A binder for this site on UPF0310 protein D9V29_05630, from Microbacteriaceae, has to satisfy several kinds of chemistry at once. Lysines and arginines call for negative partners, an aspartate calls for a positive one, and aromatic rings and glycines offer surfaces that need a close fit. Every structure and effect described here is computed, with no experimental confirmation.

The target sequence is: MAIRFWLAVASRDHVRSAVDQGIAQVNHGSRAGLDSMGESDGLVYYSPKTEYPDGEPLKHFTAIGRIASNELYQALSLDRRPWRRKVDWDLSAEPAPIRPLLGALDFTRNAPNWGYQLRGGLIELSRHDFEIVRDAMRRPSPDDRRYPEERHWL

The starting binder, a helical miniprotein of 63 residues, is: DEQEEQYEEVLRELRRERDEHPERFARFVRRNFGVAAESFDPATIPRGDLFEAASAFFADEYQ

Here is the predicted structure of the unmutated complex.
């Protein structure tokens, strides 16, 4: 099957927990969105705010990775028994703001209502959009140029 | 059209929030637009910015 790319919405704090555990959850642990994903699919988290339910605006892409296997499993020992996928997260990725990318992303350019799409908590991205986000999260800082051969972003 | 219907839906949601949860609404407005709730006028805000903020505010139900 062709590789697909996904954007999921979660607060920064939830994303940090997911990255620490090497997993993805969407829509409060529901199965449906994860069921559509397959091994090697690209996945990006977008965090509109720092924490749920009432955090500060953030509006950054906060994690990027690849679905690690076809396994879809339920964490039965946890309270809500959330559904999860294992993810190979890029631990070197840096958060990147969405605003500079609005003119370039397929799902936001020529789409004045683009934020409306995110209400569902999960959308499919074009490869073009995934690659733009990946590159934005790999952006080197001026300090990283002291050792160019050691820059390991996305 | 569909984009205008979405805009009107967002305005209804924001008015409901203002009426039912005024303190929560005031924090949302202050955090996202830097004004007091009584000074908030969505017609003066570019629709992309309004949709981004509103979607972030209401999207929490899907995490």

Each design makes its changes to the best binder so far, called the reference, which at first is the starting sequence.

The first changes are aspartate 49 to valine, alanine 59 to serine and tyrosine 62 to phenylalanine. The predicted hold on the target is looser. In the reference, Asp49 on helix 3 forms a salt bridge with target Arg99, Ala59 grazes target Arg119, and Tyr62 in the tail lies against target Gly120. The variant cannot be placed reliably, so the loss of charge at position 49 is only a plausible cause.

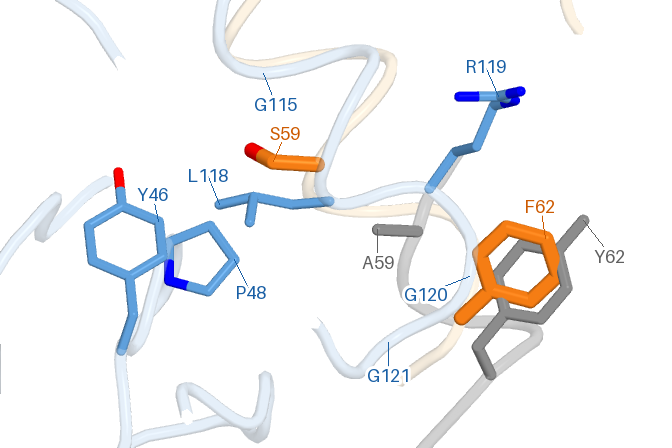
Tyrosine 62 to phenylalanine and alanine 59 to serine, with old side chains gray, new ones orange, and target residues, including Arg119 and Gly120, blue. Dashes in these pictures mark polar contacts in a single prediction; the text counts only contacts that most of the models share.

With valine 10 to leucine and tyrosine 62 to arginine, predicted binding comes out far stronger than for the reference. Val10 on helix 1 only brushes the target, while Tyr62 has a backbone hydrogen bond to target Asn27. Neither replacement makes a lasting contact. Instead the binder shifts, bringing its Glu52 against target Tyr46 and its Ser55 against target Arg119, at the cost of hydrogen bonds to target Tyr116 and His28. The new seating may explain the gain, though neither change can be credited alone. This design becomes the reference.

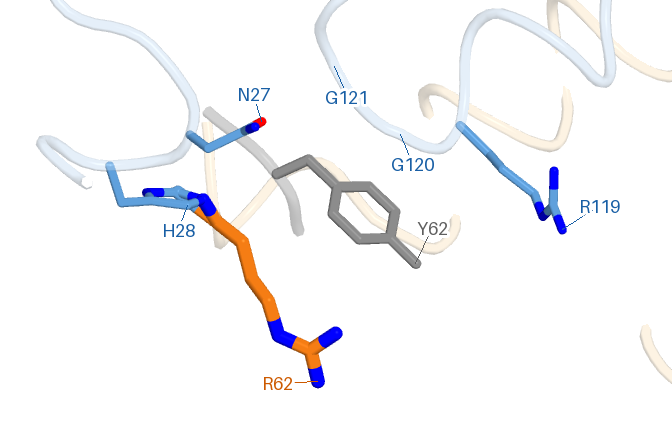
Tyrosine 62 to arginine, with target Asn27, His28 and Gly120.

Against the new reference, the design with glycine 48 to tyrosine and alanine 53 to valine loses heavily on predicted affinity. Binder Gly48 hydrogen-bonds to target Pro112, backbone to backbone, and binder Ala53 just reaches target Lys59. The new contacts are uncertain, but larger side chains may keep helix 3 from approaching so closely.

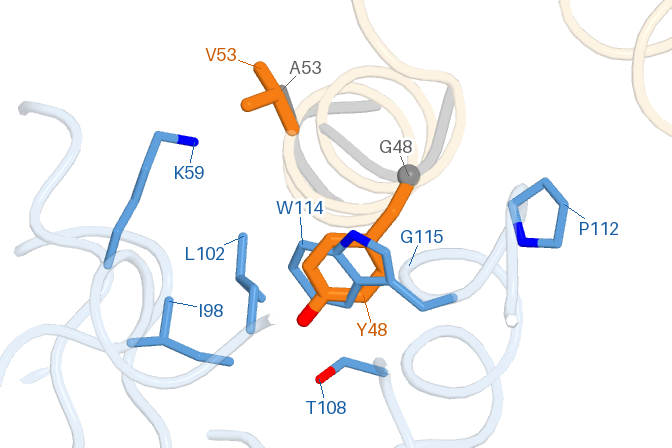
Glycine 48 to tyrosine and alanine 53 to valine, laid onto the reference pose, with target Lys59 and Pro112.

If we change glutamine 6 to histidine, aspartate 49 to glutamine and phenylalanine 51 to leucine, we see much looser modelled binding. In the reference, Gln6 hydrogen-bonds to target Asn113, and Phe51 rests on target Asn113, Gly115 and Tyr116. No dependable structure emerges. Losing both that ring and the charge facing target Arg99 could account for the drop.

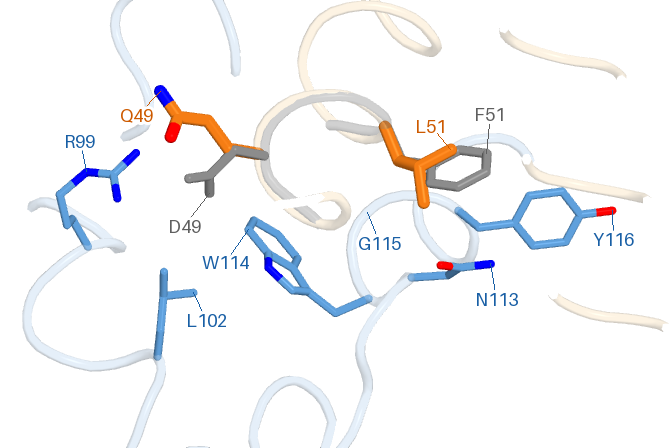
Phenylalanine 51 to leucine and aspartate 49 to glutamine, overlaid on the reference pose, with target Arg99 and Tyr116.

Carrying phenylalanine 51 to leucine, glutamate 52 to methionine and alanine 56 to leucine, the binder is predicted to interact far more weakly. Its Glu52 normally hydrogen-bonds to target Tyr46, lies against target Trp114 and pairs with target Lys59. Methionine offers similar length without the carboxylate, and leucine may crowd target Pro48, where binder Ala56 fits. Both ideas are inferences, since the variant's position is unresolved.

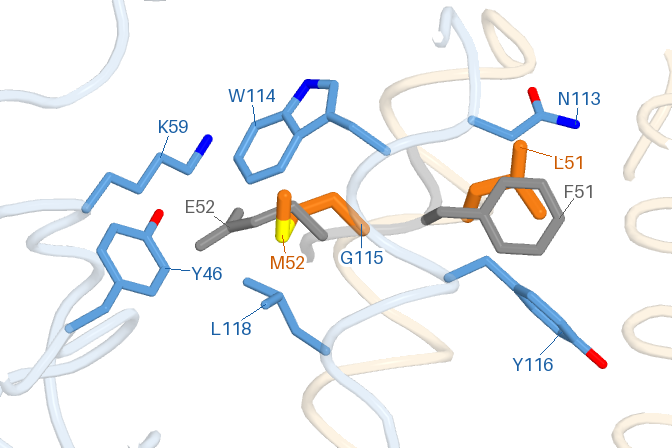
Glutamate 52 to methionine and phenylalanine 51 to leucine, with target Tyr46, Lys59 and Tyr116.

The next change is glutamine 3 to glutamate, and the computed hold is looser. This helix 1 residue keeps its backbone hydrogen bond to target Asn113 and adds packing against target Pro112, so the contacts do not explain the loss.

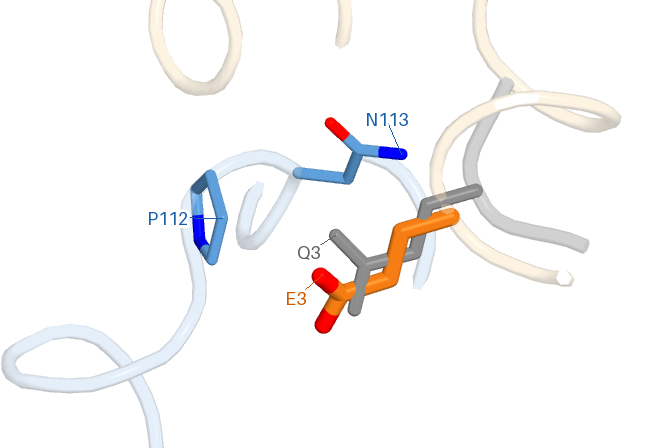
Glutamine 3 to glutamate, with target Pro112 and Asn113.

With glutamine 6 to methionine and phenylalanine 57 to lysine, predicted binding comes out far weaker. Methionine cannot reproduce the amide's hydrogen bond to target Asn113. Binder Phe57 has no consistent contact with the target, so a charge there might instead disturb the binder's own packing. There is no trustworthy complex to distinguish these possibilities.

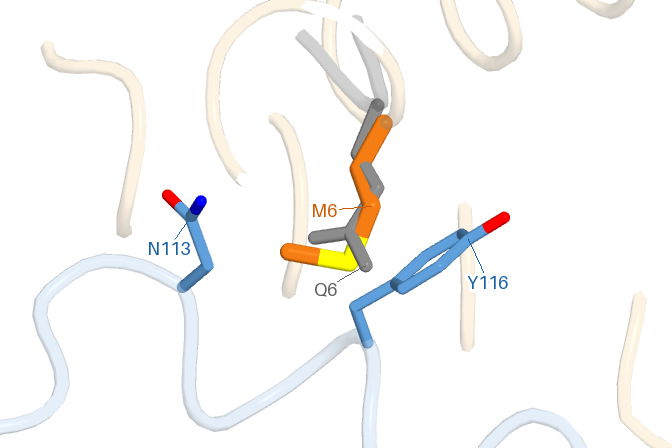
Glutamine 6 to methionine, with target Asn113 and Tyr116.

Against the reference, the design with asparagine 32 to valine, phenylalanine 51 to tyrosine and alanine 56 to leucine loses by a wide margin on expected affinity. Asn32 on binder helix 2 only skims target Pro57 and Lys59, whereas Phe51 and Ala56 sit directly against the target. An added hydroxyl or extra bulk may fit poorly there, although the new arrangement is uncertain.

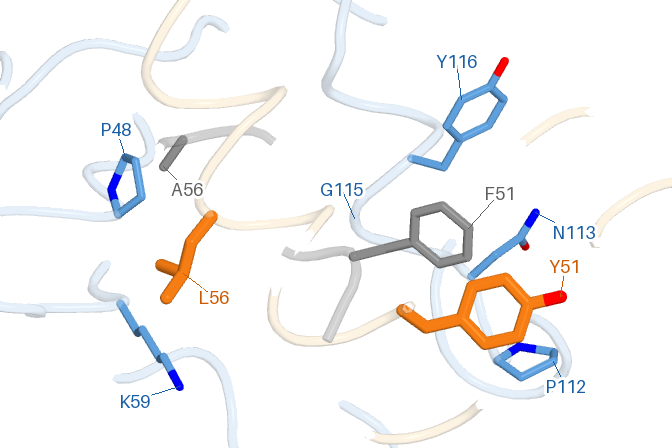
Phenylalanine 51 to tyrosine and alanine 56 to leucine, with target Pro48, Asn113 and Tyr116.

If we change arginine 27 to leucine, phenylalanine 51 to tyrosine and glutamate 52 to isoleucine, we see much looser predicted binding. The reference pairs its Arg27 with target Asp54 and its Glu52 with target Lys59. Hydrocarbon side chains can form neither salt bridge, which may be why the variant finds no clear seat.

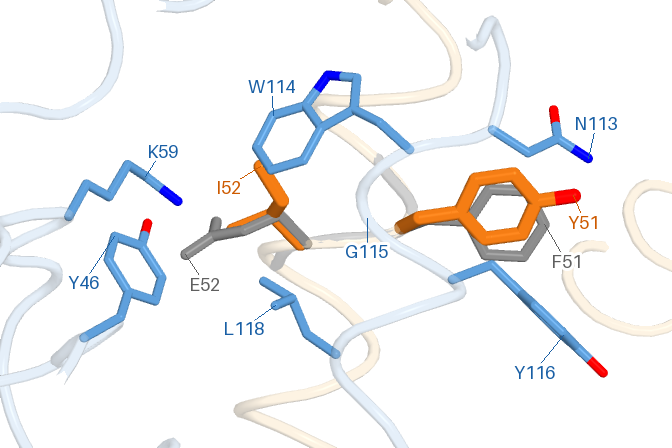
Glutamate 52 to isoleucine and phenylalanine 51 to tyrosine, laid onto the reference pose, with target Tyr46, Lys59 and Tyr116.

Carrying glutamine 3 to valine, glutamate 52 to aspartate and glutamine 63 to leucine, the binder forms a weaker modelled interaction. Its Val3 keeps the backbone bond to target Asn113, and Asp52 retains the glutamate's partners. Binder Ala56 even gains a backbone hydrogen bond to target Lys49. At the tail, however, Gln63 rests against target His28 and Tyr52, while Leu63 scarcely reaches the histidine. That lost packing, or a less favorable fit for the shorter acid, may be responsible.

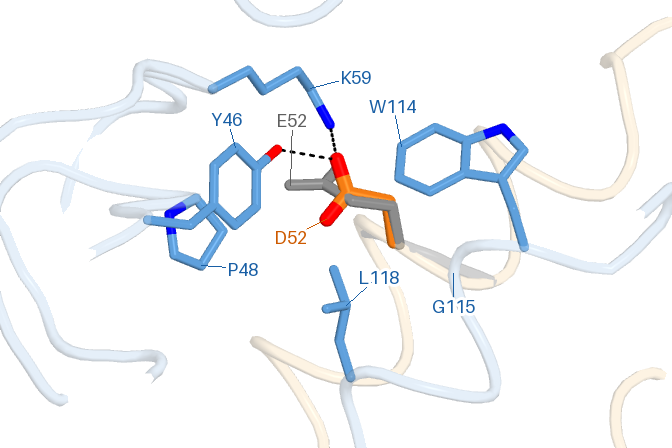
Glutamate 52 to aspartate, with target Tyr46, Lys59 and Trp114.

Now the change is glutamine 63 to arginine, and the predicted hold is looser. The arginine gives up the packing against target His28 and Tyr52 and settles on nothing else. Because this change comes alone, it suggests that the glutamine's contacts are useful.

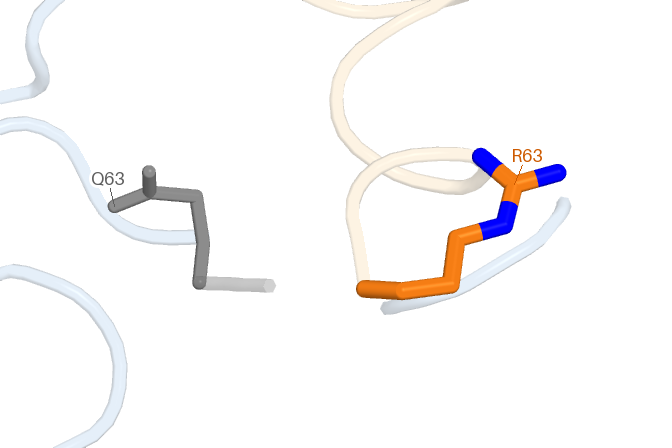
Glutamine 63 to arginine, with the old binder laid onto the new pose and no target residue near enough to draw.

With arginine 62 to tryptophan, computed binding comes out weaker than for the reference. Unlike the unengaged arginine, the new ring lies against target Arg119, and the backbone of binder Ala56 bonds to target Lys49. Meanwhile binder Asp60 loses its salt bridge to that lysine and its packing against target Tyr52. A new contact can apparently cost more nearby than it brings.

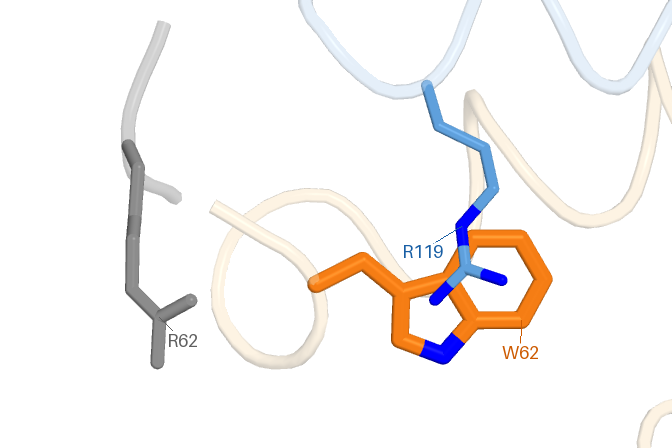
Arginine 62 to tryptophan, with target Arg119 and the old binder laid onto the new pose.

Against the reference, the design with arginine 27 to valine, aspartate 49 to alanine and glutamate 52 to aspartate loses badly on predicted affinity. It removes the charges that meet target Asp54 and Arg99 and shortens the acid that meets target Lys59. Its placement is unreliable, but weakened charge pairing is a reasonable explanation.

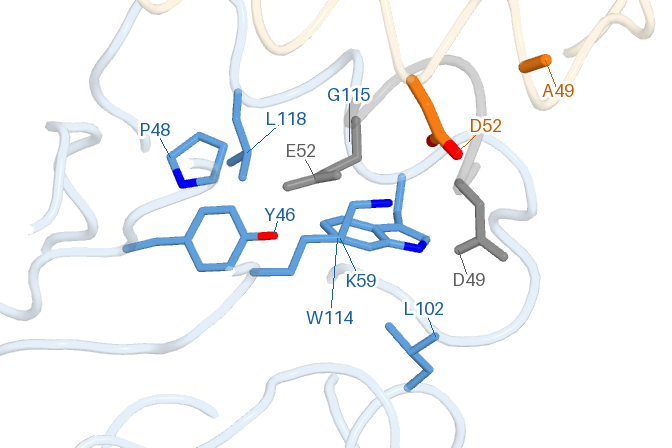
Glutamate 52 to aspartate and aspartate 49 to alanine, with target Tyr46, Lys59 and Trp114.

If we change glutamine 6 to phenylalanine, aspartate 60 to glutamate and arginine 62 to leucine, we see much looser computed binding. Phenylalanine lacks the polar group that bonds to target Asn113, whereas glutamate preserves the charge facing target Lys49, and binder Arg62 has no regular partner to lose. Position 6 is therefore a suspect, though without a credible structure the cause stays open.

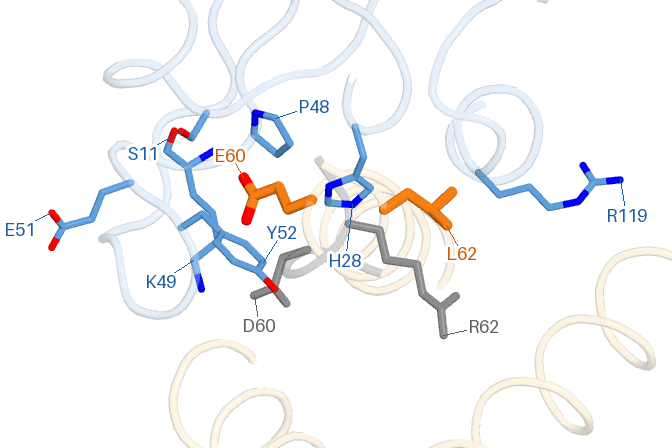
Aspartate 60 to glutamate and arginine 62 to leucine, with target Lys49, Tyr52 and Arg119.

Carrying serine 55 to glycine, the binder forms a far stronger predicted interaction. Ser55 on helix 3 hydrogen-bonds to the backbone of target Gly115 and leans on target Arg119, while glycine only brushes this stretch. The binder shifts, so that its Glu9 hydrogen-bonds to target Tyr116 and pairs with target Arg119, and its Leu10 meets the same tyrosine. In exchange, binder Gln3 loses its bond to target Asn113, and binder Arg31 leaves target Glu56 and Pro57. Glycine usually destabilizes a helix, but here removing a side chain seems to let helix 1 engage better. This design becomes the reference.

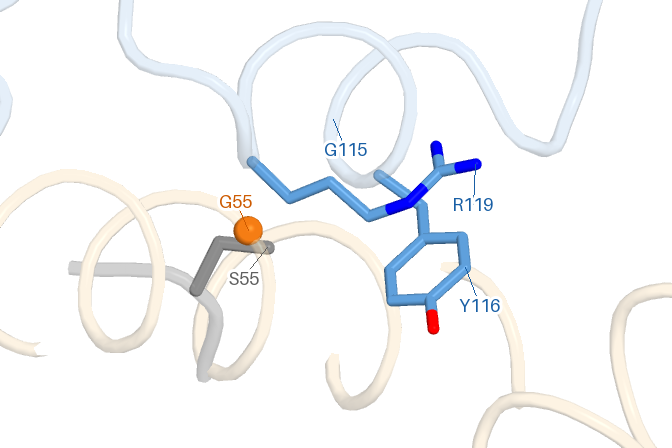
Serine 55 to glycine, with target Gly115, Tyr116 and Arg119.

The next changes are glutamine 6 to histidine, asparagine 32 to glutamate and aspartate 60 to glutamate. The predicted hold is tighter. Binder His6 keeps the hydrogen bond to target Asn113 and adds packing against target Tyr116. Position 32, previously idle, now forms a salt bridge with target Lys49. Binder Glu60 retains the contacts with target His28 and Tyr52, adding hydrogen bonds to that tyrosine and to the backbone of target Ser11. Any of these may contribute, and all three changes are kept. His6 and Glu60 also appear in earlier designs that fare much worse, so a poor combination need not rule out its members.

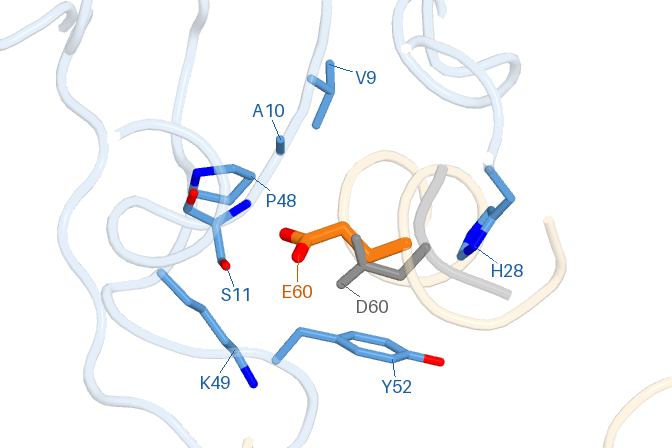
Aspartate 60 to glutamate, with target Ser11, His28 and Tyr52.

This design is the best overall, with predicted binding far stronger than at the start. It carries His6, Leu10, Glu32, Gly55, Glu60 and Arg62.

Its sequence is: DEQEEHYEELLRELRRERDEHPERFARFVRREFGVAAESFDPATIPRGDLFEAAGAFFAEERQ

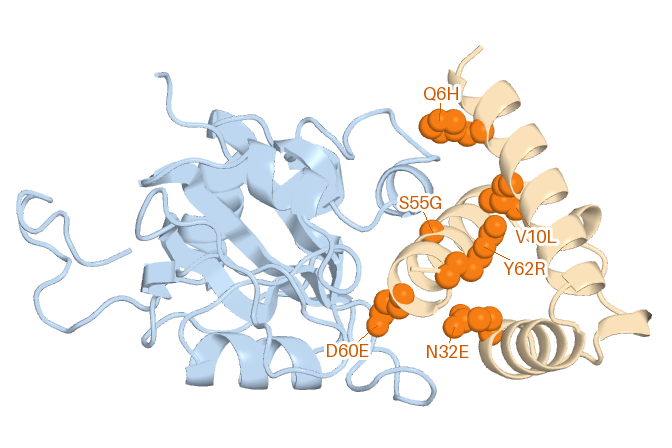
The whole final complex, with the target pale blue, the binder pale orange and the side chains that differ from the start as orange spheres.

The predictions favor a binder that answers this target's charges. Acids at binder positions 9, 32 and 52 meet target Arg119, Lys49, and Lys59 with Arg99, respectively, while binder Arg27 and Arg31 meet target Asp54. Around target Tyr116, the favored arrangement gathers binder Leu10, Phe51, Ala54 and Phe58, with a side chain at position 6 that can also hydrogen-bond. Helix 3 appears to do best when it stays small where it comes close, with glycine at 55 and alanine at 56, followed by an acid at 60 that reaches the target's loops.

The predictions disfavor glutamate at binder position 3, tryptophan in place of Arg62 and arginine in place of Gln63, each tested alone. Less certainly, because those changes come in groups, they also argue against removing the charges at binder positions 27, 49 and 52, replacing Phe51, or adding bulk at 48, 53 and 56.